# Changing a nanobody against phenylglyoxylate dehydrogenase

The starting design was a 116-residue nanobody set against helices and adjoining loops of the NADH-dependent phenylglyoxylate dehydrogenase alpha subunit from Desulfotomaculum sp. However plausible they seem, the structures and binding effects here were computed, not measured.

Target: MVEEYHTDDAEYILMTNGSAAGNVKSVIDEARVAGLKVGLARIRLFRPYPREEIVRILKGKKACGVIDRSICLGWNCGHLFMEARAAMAGEEGMPKILSFIDGLSSMDITKEHIELALGMTMAAGNGEPVEETNWLSWE

Starting nanobody: EVKLVESGGGLVQPGGSLRLSCAASGSDFFPFTMGWYRQTPGKQRDLVADIVNGFKKRYGDSVKGRFTISRDNTKNTVYLQMNSLKPEDTAVYYCYGATLRGVEYWGQGTQVTVSS

This is the structural model for those sequences.
Amino acid sequence: MVEEYHTDDAEYILMTNGSAAGNVKSVIDEARVAGLKVGLARIRLFRPYPREEIVRILKGKKACGVIDRSICLGWNCGHLFMEARAAMAGEEGMPKILSFIDGLSSMDITKEHIELALGMTMAAGNGEPVEETNWLSWE
Amino acid sequence: EVKLVESGGGLVQPGGSLRLSCAASGSDFFPFTMGWYRQTPGKQRDLVADIVNGFKKRYGDSVKGRFTISRDNTKNTVYLQMNSLKPEDTAVYYCYGATLRGVEYWGQGTQVTVSS
């Protein structure tokens, strides 16, 4: 099951598996007031992976920024990011997908981190070179 | 290469209005921060207003309520609407932009003079 917040008309999607959703929705609301077409896809059930819903939401979007609280051992990127990228592999209209690592070891996922992730996601979707994996809380 | 081109400066009477424009050129450029600083002789550049993270507006205390920043993302252009101008707003106004990687760009500056 995927919770969608303003995804139907979005050009840019933030994706999370839920623990910071209130802060993400608040940032999306502010960006929408500023005229930016941004939305949230919140994954409620990670297993089994909701592949068909994710493909439907992301297809044709400019970019998706995936905020993970955990990393894949040996891959140096987020679990949710890897699954989203695998789901979109070979699909038409695949967006630029970025990995953001945040909130490791009980650290907070702040509005400032989400604002940065959104800005980076939009920059990537407009063709600016952006690192694929970004660490928002590192200590 | 990113280039910032400013326009709209000039002479205006107290209480008047001006609108500054700054166009950013460069294919695939999405400035992470764009805005305006101003400088009077012998002083550091002060923030007037900017838009950070693509949408978050900030204003200097002395201009809050009188100046409005806006951005046209389709033209990569930022505007500064300056209302209720005062003599103390007299300065060179610089367009400022920064990429996500922290690379900074400055315009050449445009003079704004508020005088009877």

Numbering runs sequentially along each chain, not by an antibody scheme. In the binder's first binding loop, CDR1, Phe30 lay against target Ala123 and Asn126, and Phe32 against target Leu116 and Gly119. In CDR2, Asn53 touched target Glu115, Phe55 nestled among target Glu30, Ala31, Leu36 and Leu118, and Lys56 formed salt bridges with target Glu30 and Glu115. In CDR3, Leu100 met target Met120 and Val130 and made a backbone hydrogen bond to target Glu128. All changes were made in the binder.

## 1. Phe30Tyr, Asn53Val and Leu100Gly

Built from the starting design, the Phe30Tyr, Asn53Val and Leu100Gly mutant was predicted to be the weaker binder. It could not be placed reliably on the target. Glycine removed the side chain that had met target Met120 and Val130, a plausible cost, though no change was tested alone.

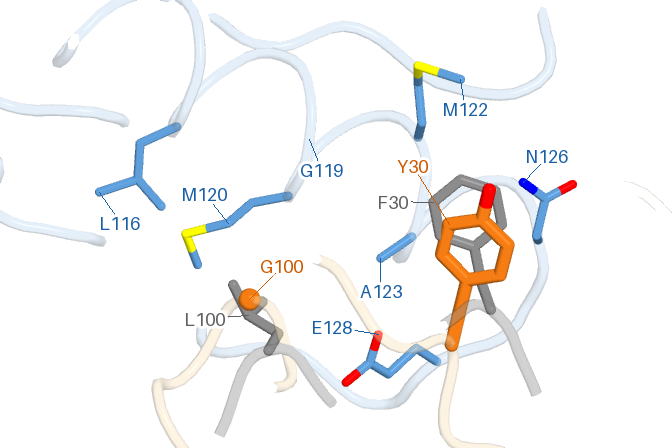
Phe30Tyr and Leu100Gly near target Met120, Ala123 and Asn126, with old side chains gray, new ones orange and target residues blue. Dashes in these pictures mark polar contacts in a single prediction; the discussion ignores those that don't recur across predictions.

## 2. Asp28Glu and Phe30Lys

With Asp28Glu and Phe30Lys present, the predicted hold loosened. Binder Asp28 had only grazed target Glu128, while binder Phe30 had rested on target Ala123 and Asn126. Lysine may have covered that surface poorly, but the mutant's position was too uncertain to tell.

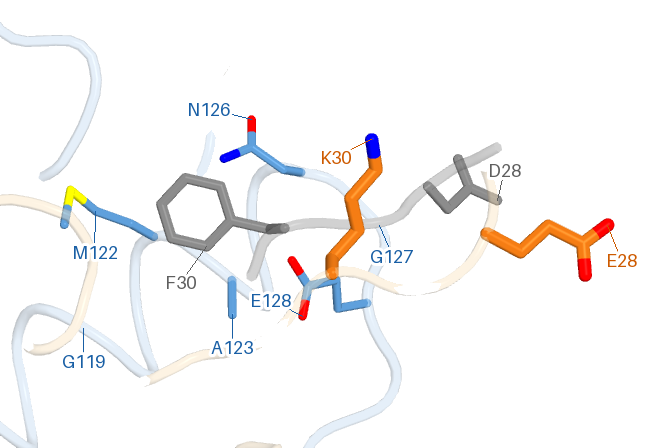
Phe30Lys and Asp28Glu near target Ala123, Asn126 and Glu128.

## 3. Phe32Tyr and Phe55Gly

Making Phe32Tyr and Phe55Gly was expected to compromise binding. No dependable arrangement emerged. Glycine removed the ring that had covered target Ala31, Leu36 and Leu118, probably sacrificing hydrophobic burial, although the added tyrosine hydroxyl could also have mattered.

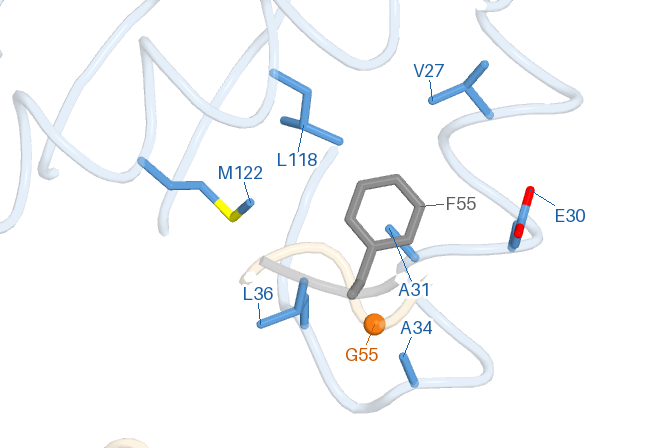
Phe55Gly laid onto the earlier design's pose, near target Ala31, Leu36 and Leu118.

## 4. Phe32Tyr and Gly54Asp

Phe32Tyr with Gly54Asp amounted to a predicted loss for binding. Binder Gly54 had skimmed target Leu36, and the new contacts were unresolved. Aspartate might have been repelled by the target glutamates facing CDR2, but Phe32Tyr, shared with the previous mutant, remained a suspect too.

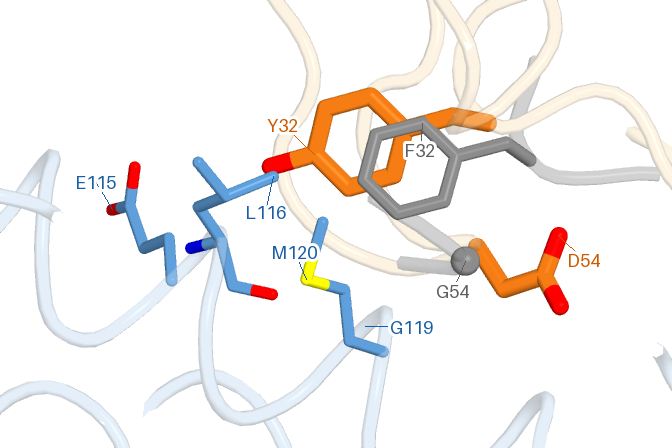
Phe32Tyr and Gly54Asp with target Glu115, Leu116, Gly119 and Met120.

## 5. Phe29Tyr and Phe55Trp

The Phe29Tyr and Phe55Trp mutant was modelled as a stronger binder than the start and became the best design so far. Binder Trp55 kept the old ring's partners, reached target Val27, Glu115 and Met122, and hydrogen-bonded to the backbone of that Glu115. Binder position 29 had no lasting contact before or after, and binder Phe30 let go of target Asn126. Tryptophan's broader ring and NH donor may have helped, but their effect was not isolated.

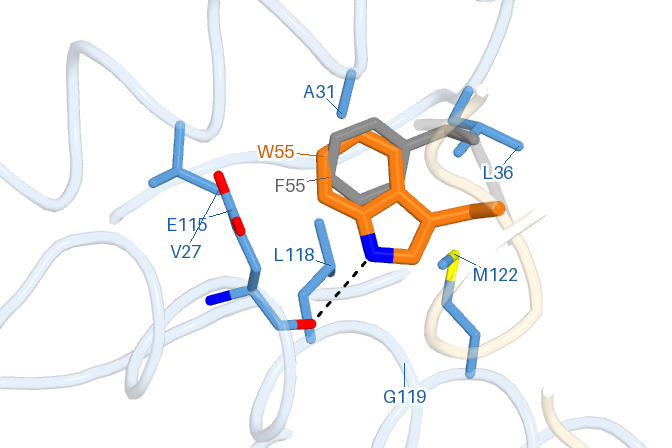
Phe55Trp among target Val27, Leu36, Glu115, Leu118 and Met122.

## 6. Tyr29Asp, Phe32Ser and Lys56Arg

Given Tyr29Asp, Phe32Ser and Lys56Arg, the computed hold loosened greatly. The mutant had no trustworthy placement. Serine removed a ring that had by then settled on target Gly119 and Met120, and aspartate added negative charge toward an acidic site. Whether arginine preserved lysine's salt bridges was unknown.

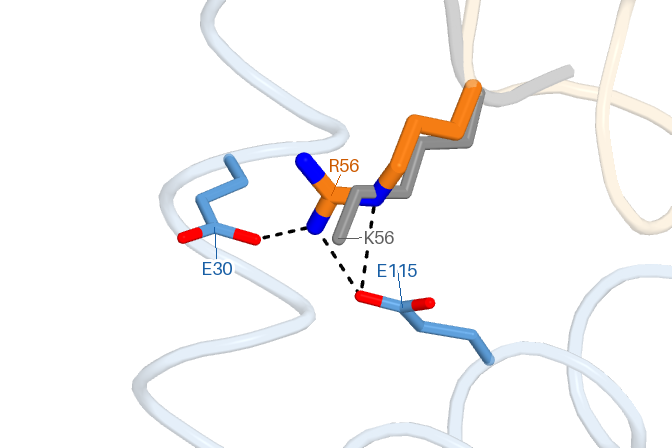
Lys56Arg beside target Glu30 and Glu115.

## 7. Tyr29His and Phe32Trp

Introducing Tyr29His and Phe32Trp left predicted binding about the same, so neither was kept. Binder Trp32 retained target Met120 and traded target Gly119 for Ala123 and Val130, while binder Leu100 shifted from target Val130 to Leu116. The two side chains seemingly just redistributed the same surface. Binder position 29 still lacked a steady partner.

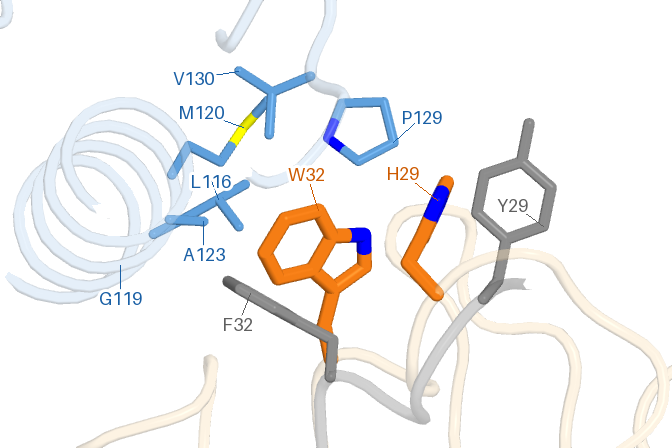
Phe32Trp and Tyr29His with target Met120, Ala123, Pro129 and Val130.

## 8. Phe30Ile, Phe32Asn and Leu100Phe

Phe30Ile, Phe32Asn and Leu100Phe were a large predicted gain over mutant 5, and all were carried forward. Where binder Leu100 had met target Met120 and Val130, Phe100 also covered target Leu116, Gly119 and Ala123. Binder Asn32 gave up target Gly119 and Met120 and merely brushed target Glu128. Binder position 30 had no steady contact with either side chain.

Small residues such as glycine and alanine leave room for a ring to lie close to a helix. Shrinking binder position 32 may have freed that space for Phe100, although the credit belongs to the changes jointly.

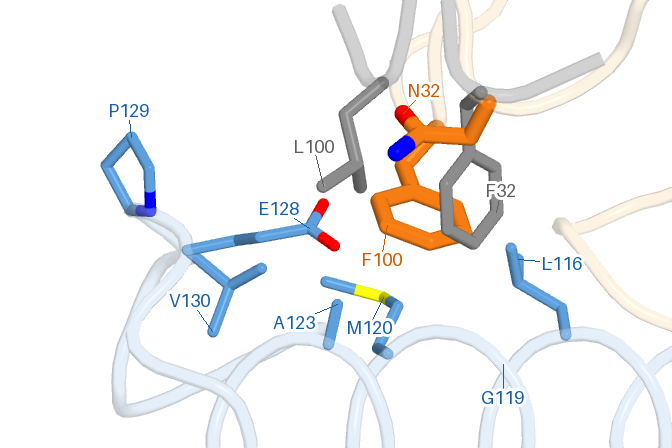
Leu100Phe and Phe32Asn with target Leu116, Gly119, Met120, Ala123, Glu128 and Val130.

## 9. Tyr29Trp and Trp55Ser

Built from mutant 8, the Tyr29Trp and Trp55Ser mutant was predicted to bind far more weakly. Binder Tyr29 had come to rest on target Pro129, but neither replacement could be located with confidence. Small, polar serine probably could not cover the hydrophobic patch around target Leu36 and Leu118.

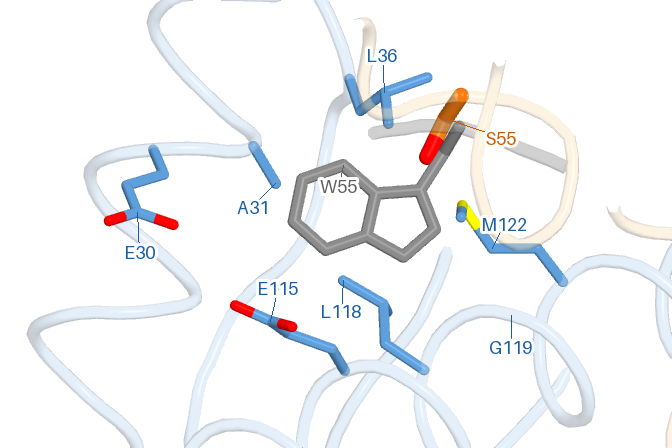
Trp55Ser laid onto the earlier design's pose, near target Leu36, Glu115 and Leu118.

## 10. Asn32Lys and Phe100His

With Asn32Lys and Phe100His in place, the modelled hold slackened sharply. Of phenylalanine's partners, binder His100 kept only target Leu116. Binder Lys32 found no stable partner, and binder Tyr29 left target Pro129. A smaller, more polar ring appeared ill suited to this largely nonpolar surface.

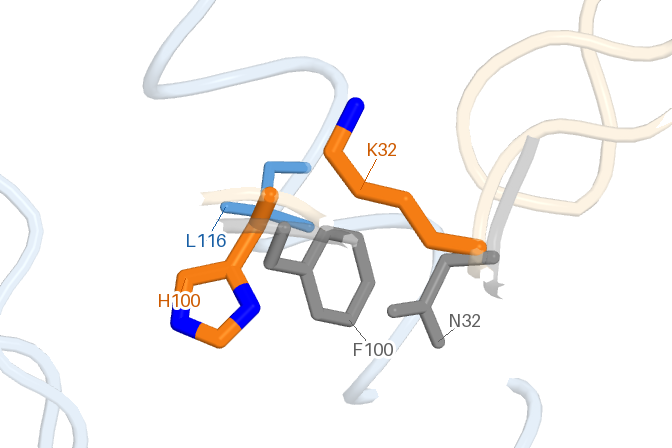
Phe100His and Asn32Lys with target Leu116, the old binder laid onto the new pose.

## 11. Asn32Arg and Arg101Phe

Making Asn32Arg and Arg101Phe was expected to impair binding severely. Binder Arg101 had formed a salt bridge with target Glu131, which uncharged phenylalanine hardly reached. Binder Arg32 made no lasting contact, and binder Phe100 lost target Val130. The broken charge pair was a likely contributor.

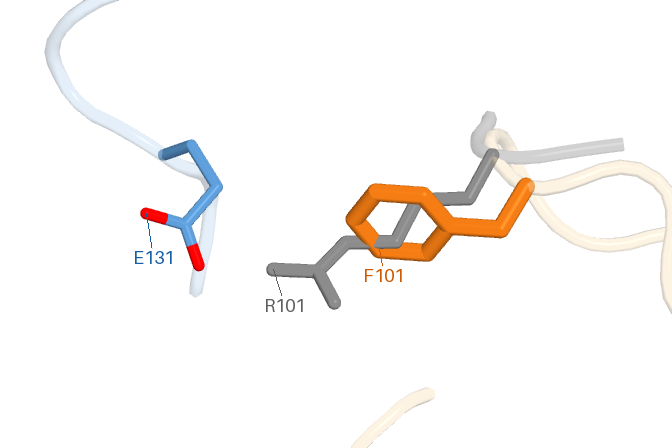
Arg101Phe beside target Glu131.

## 12. Asn53Phe, Phe100Glu and Arg101Gly

Asn53Phe, Phe100Glu and Arg101Gly were a heavy loss for computed binding. Binder Asn53 had touched target Leu116, but the mutant's own contacts could not be established. Burying glutamate where binder Phe100 had lain would presumably be costly, and glycine could not pair with target Glu131.

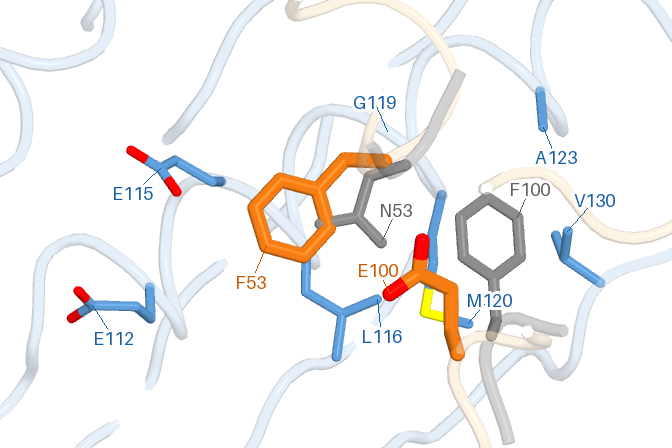
Phe100Glu and Asn53Phe laid onto the earlier design's pose, near target Glu115, Leu116, Met120 and Val130.

## 13. Tyr29Thr, Lys56Arg and Arg101Gln

The Tyr29Thr, Lys56Arg and Arg101Gln mutant was predicted to bind less well than mutant 8. Binder Arg56 preserved the salt bridges to target Glu30 and Glu115, suggesting that the cost arose elsewhere. Binder Thr29 lost target Pro129, binder Gln101 lost target Glu131, and binder Trp55 slipped off target Glu30.

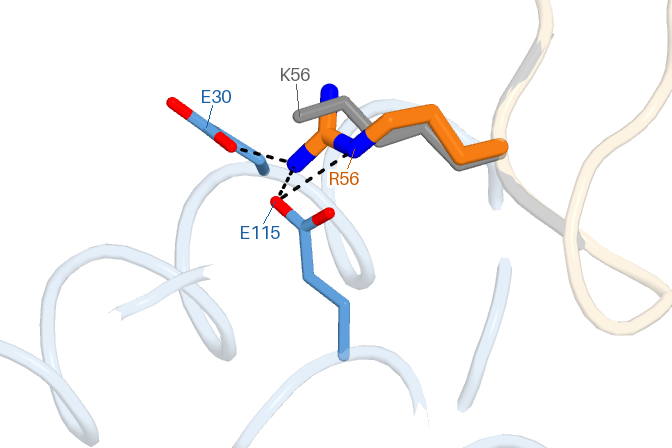
Lys56Arg with target Glu30 and Glu115.

## 14. Trp55Gly, Lys56Arg and Phe100Leu

Once Trp55Gly, Lys56Arg and Phe100Leu were present, the predicted hold was far looser. No reliable complex emerged. Arginine had kept the salt bridges in the previous mutant, so the likelier cause was stripping the rings from the patches around target Leu118 and Met120.

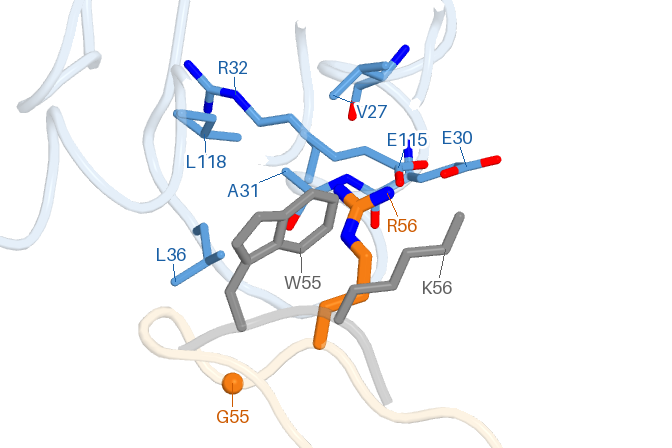
Trp55Gly and Lys56Arg laid onto the earlier design's pose, near target Glu30, Leu36, Glu115 and Leu118.

## 15. Thr33Asn and Trp55Phe

Introducing Thr33Asn and Trp55Phe improved predicted binding, and this mutant replaced mutant 8 as the best design so far. Binder Phe55 gave up target Val27, Met122 and the hydrogen bond, but kept tryptophan's other partners. Binder position 33 had no steady contact before or after. However, binder Tyr29 gained target Gly127 and Glu128, and binder Asn32 gained target Ala123. Either change might have let CDR1 settle closer, and tryptophan's extra reach appeared dispensable here.

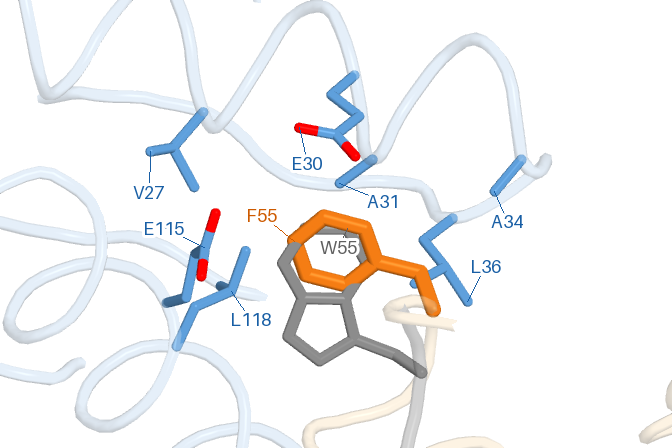
Trp55Phe among target Glu30, Ala31, Leu36, Glu115 and Leu118.

## 16. Asn32Ala and Phe55Tyr

Asn32Ala with Phe55Tyr counted as a predicted loss against mutant 15. Binder Ala32 kept a backbone hydrogen bond to target Glu128 but lost target Ala123. Binder Tyr55 gained target Met122 while leaving target Glu30, Glu115 and Leu118, perhaps because accommodating its hydroxyl displaced the ring.

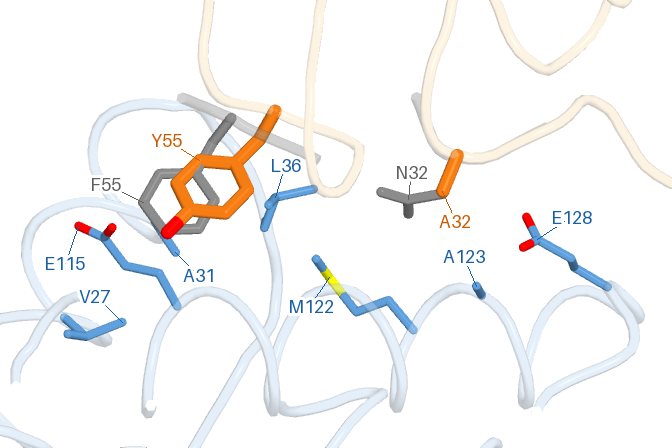
Phe55Tyr and Asn32Ala with target Ala31, Leu36, Met122, Ala123 and Glu128.

## 17. Tyr29Ala and Asn53Glu

Built from mutant 15, the Tyr29Ala and Asn53Glu mutant was modelled as a much weaker binder. Binder Ala29 lost target Pro129. Binder Glu53 still touched target Glu115 and Leu116 but brought negative charge close to that glutamate, and binder Lys56 lost its salt bridge to target Glu30. Repulsion probably compounded the lost packing.

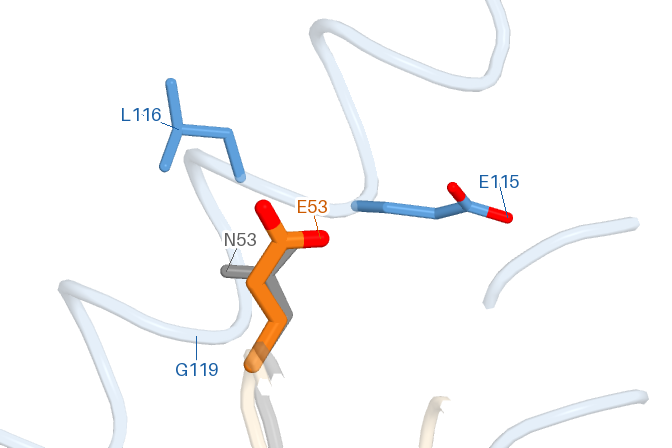
Asn53Glu near target Glu115, Leu116 and Gly119.

## The final design

Mutant 15 was the best overall, with a confidently modelled interface and far better predicted binding than the start. It carried Phe29Tyr, Phe30Ile, Phe32Asn, Thr33Asn and Leu100Phe, with position 55 back at phenylalanine.

Final nanobody: EVKLVESGGGLVQPGGSLRLSCAASGSDYIPNNMGWYRQTPGKQRDLVADIVNGFKKRYGDSVKGRFTISRDNTKNTVYLQMNSLKPEDTAVYYCYGATFRGVEYWGQGTQVTVSS

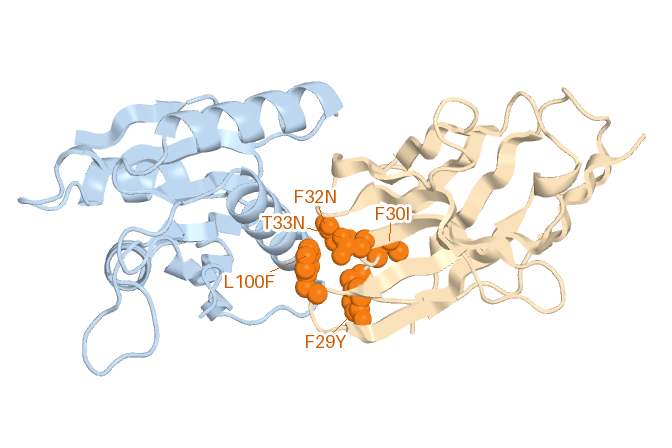
The whole final complex, with the target pale blue, the binder pale orange and side chains that differ from the start as orange spheres.

## What this target wants

The predictions favored aromatic anchors flanked by positive charges. Binder Phe100 covered target Leu116, Gly119, Met120, Ala123 and Val130, while phenylalanine or tryptophan at binder position 55 covered target Ala31, Leu36 and Leu118. Binder Lys56 paired with target Glu30 and Glu115, and binder Arg101 with target Glu131. Around these, the favored design set Tyr29 on the target loop at Pro129, compact Asn32 against target Ala123, and neutral Asn53 beside target Glu115.

The predictions argued against small or strongly polar residues at either anchor, tyrosine at binder position 55, long positive side chains at 32, an acid at 53 or 54, and removing the charge at 101. Because every mutant combined changes, each of these preferences remains an inference.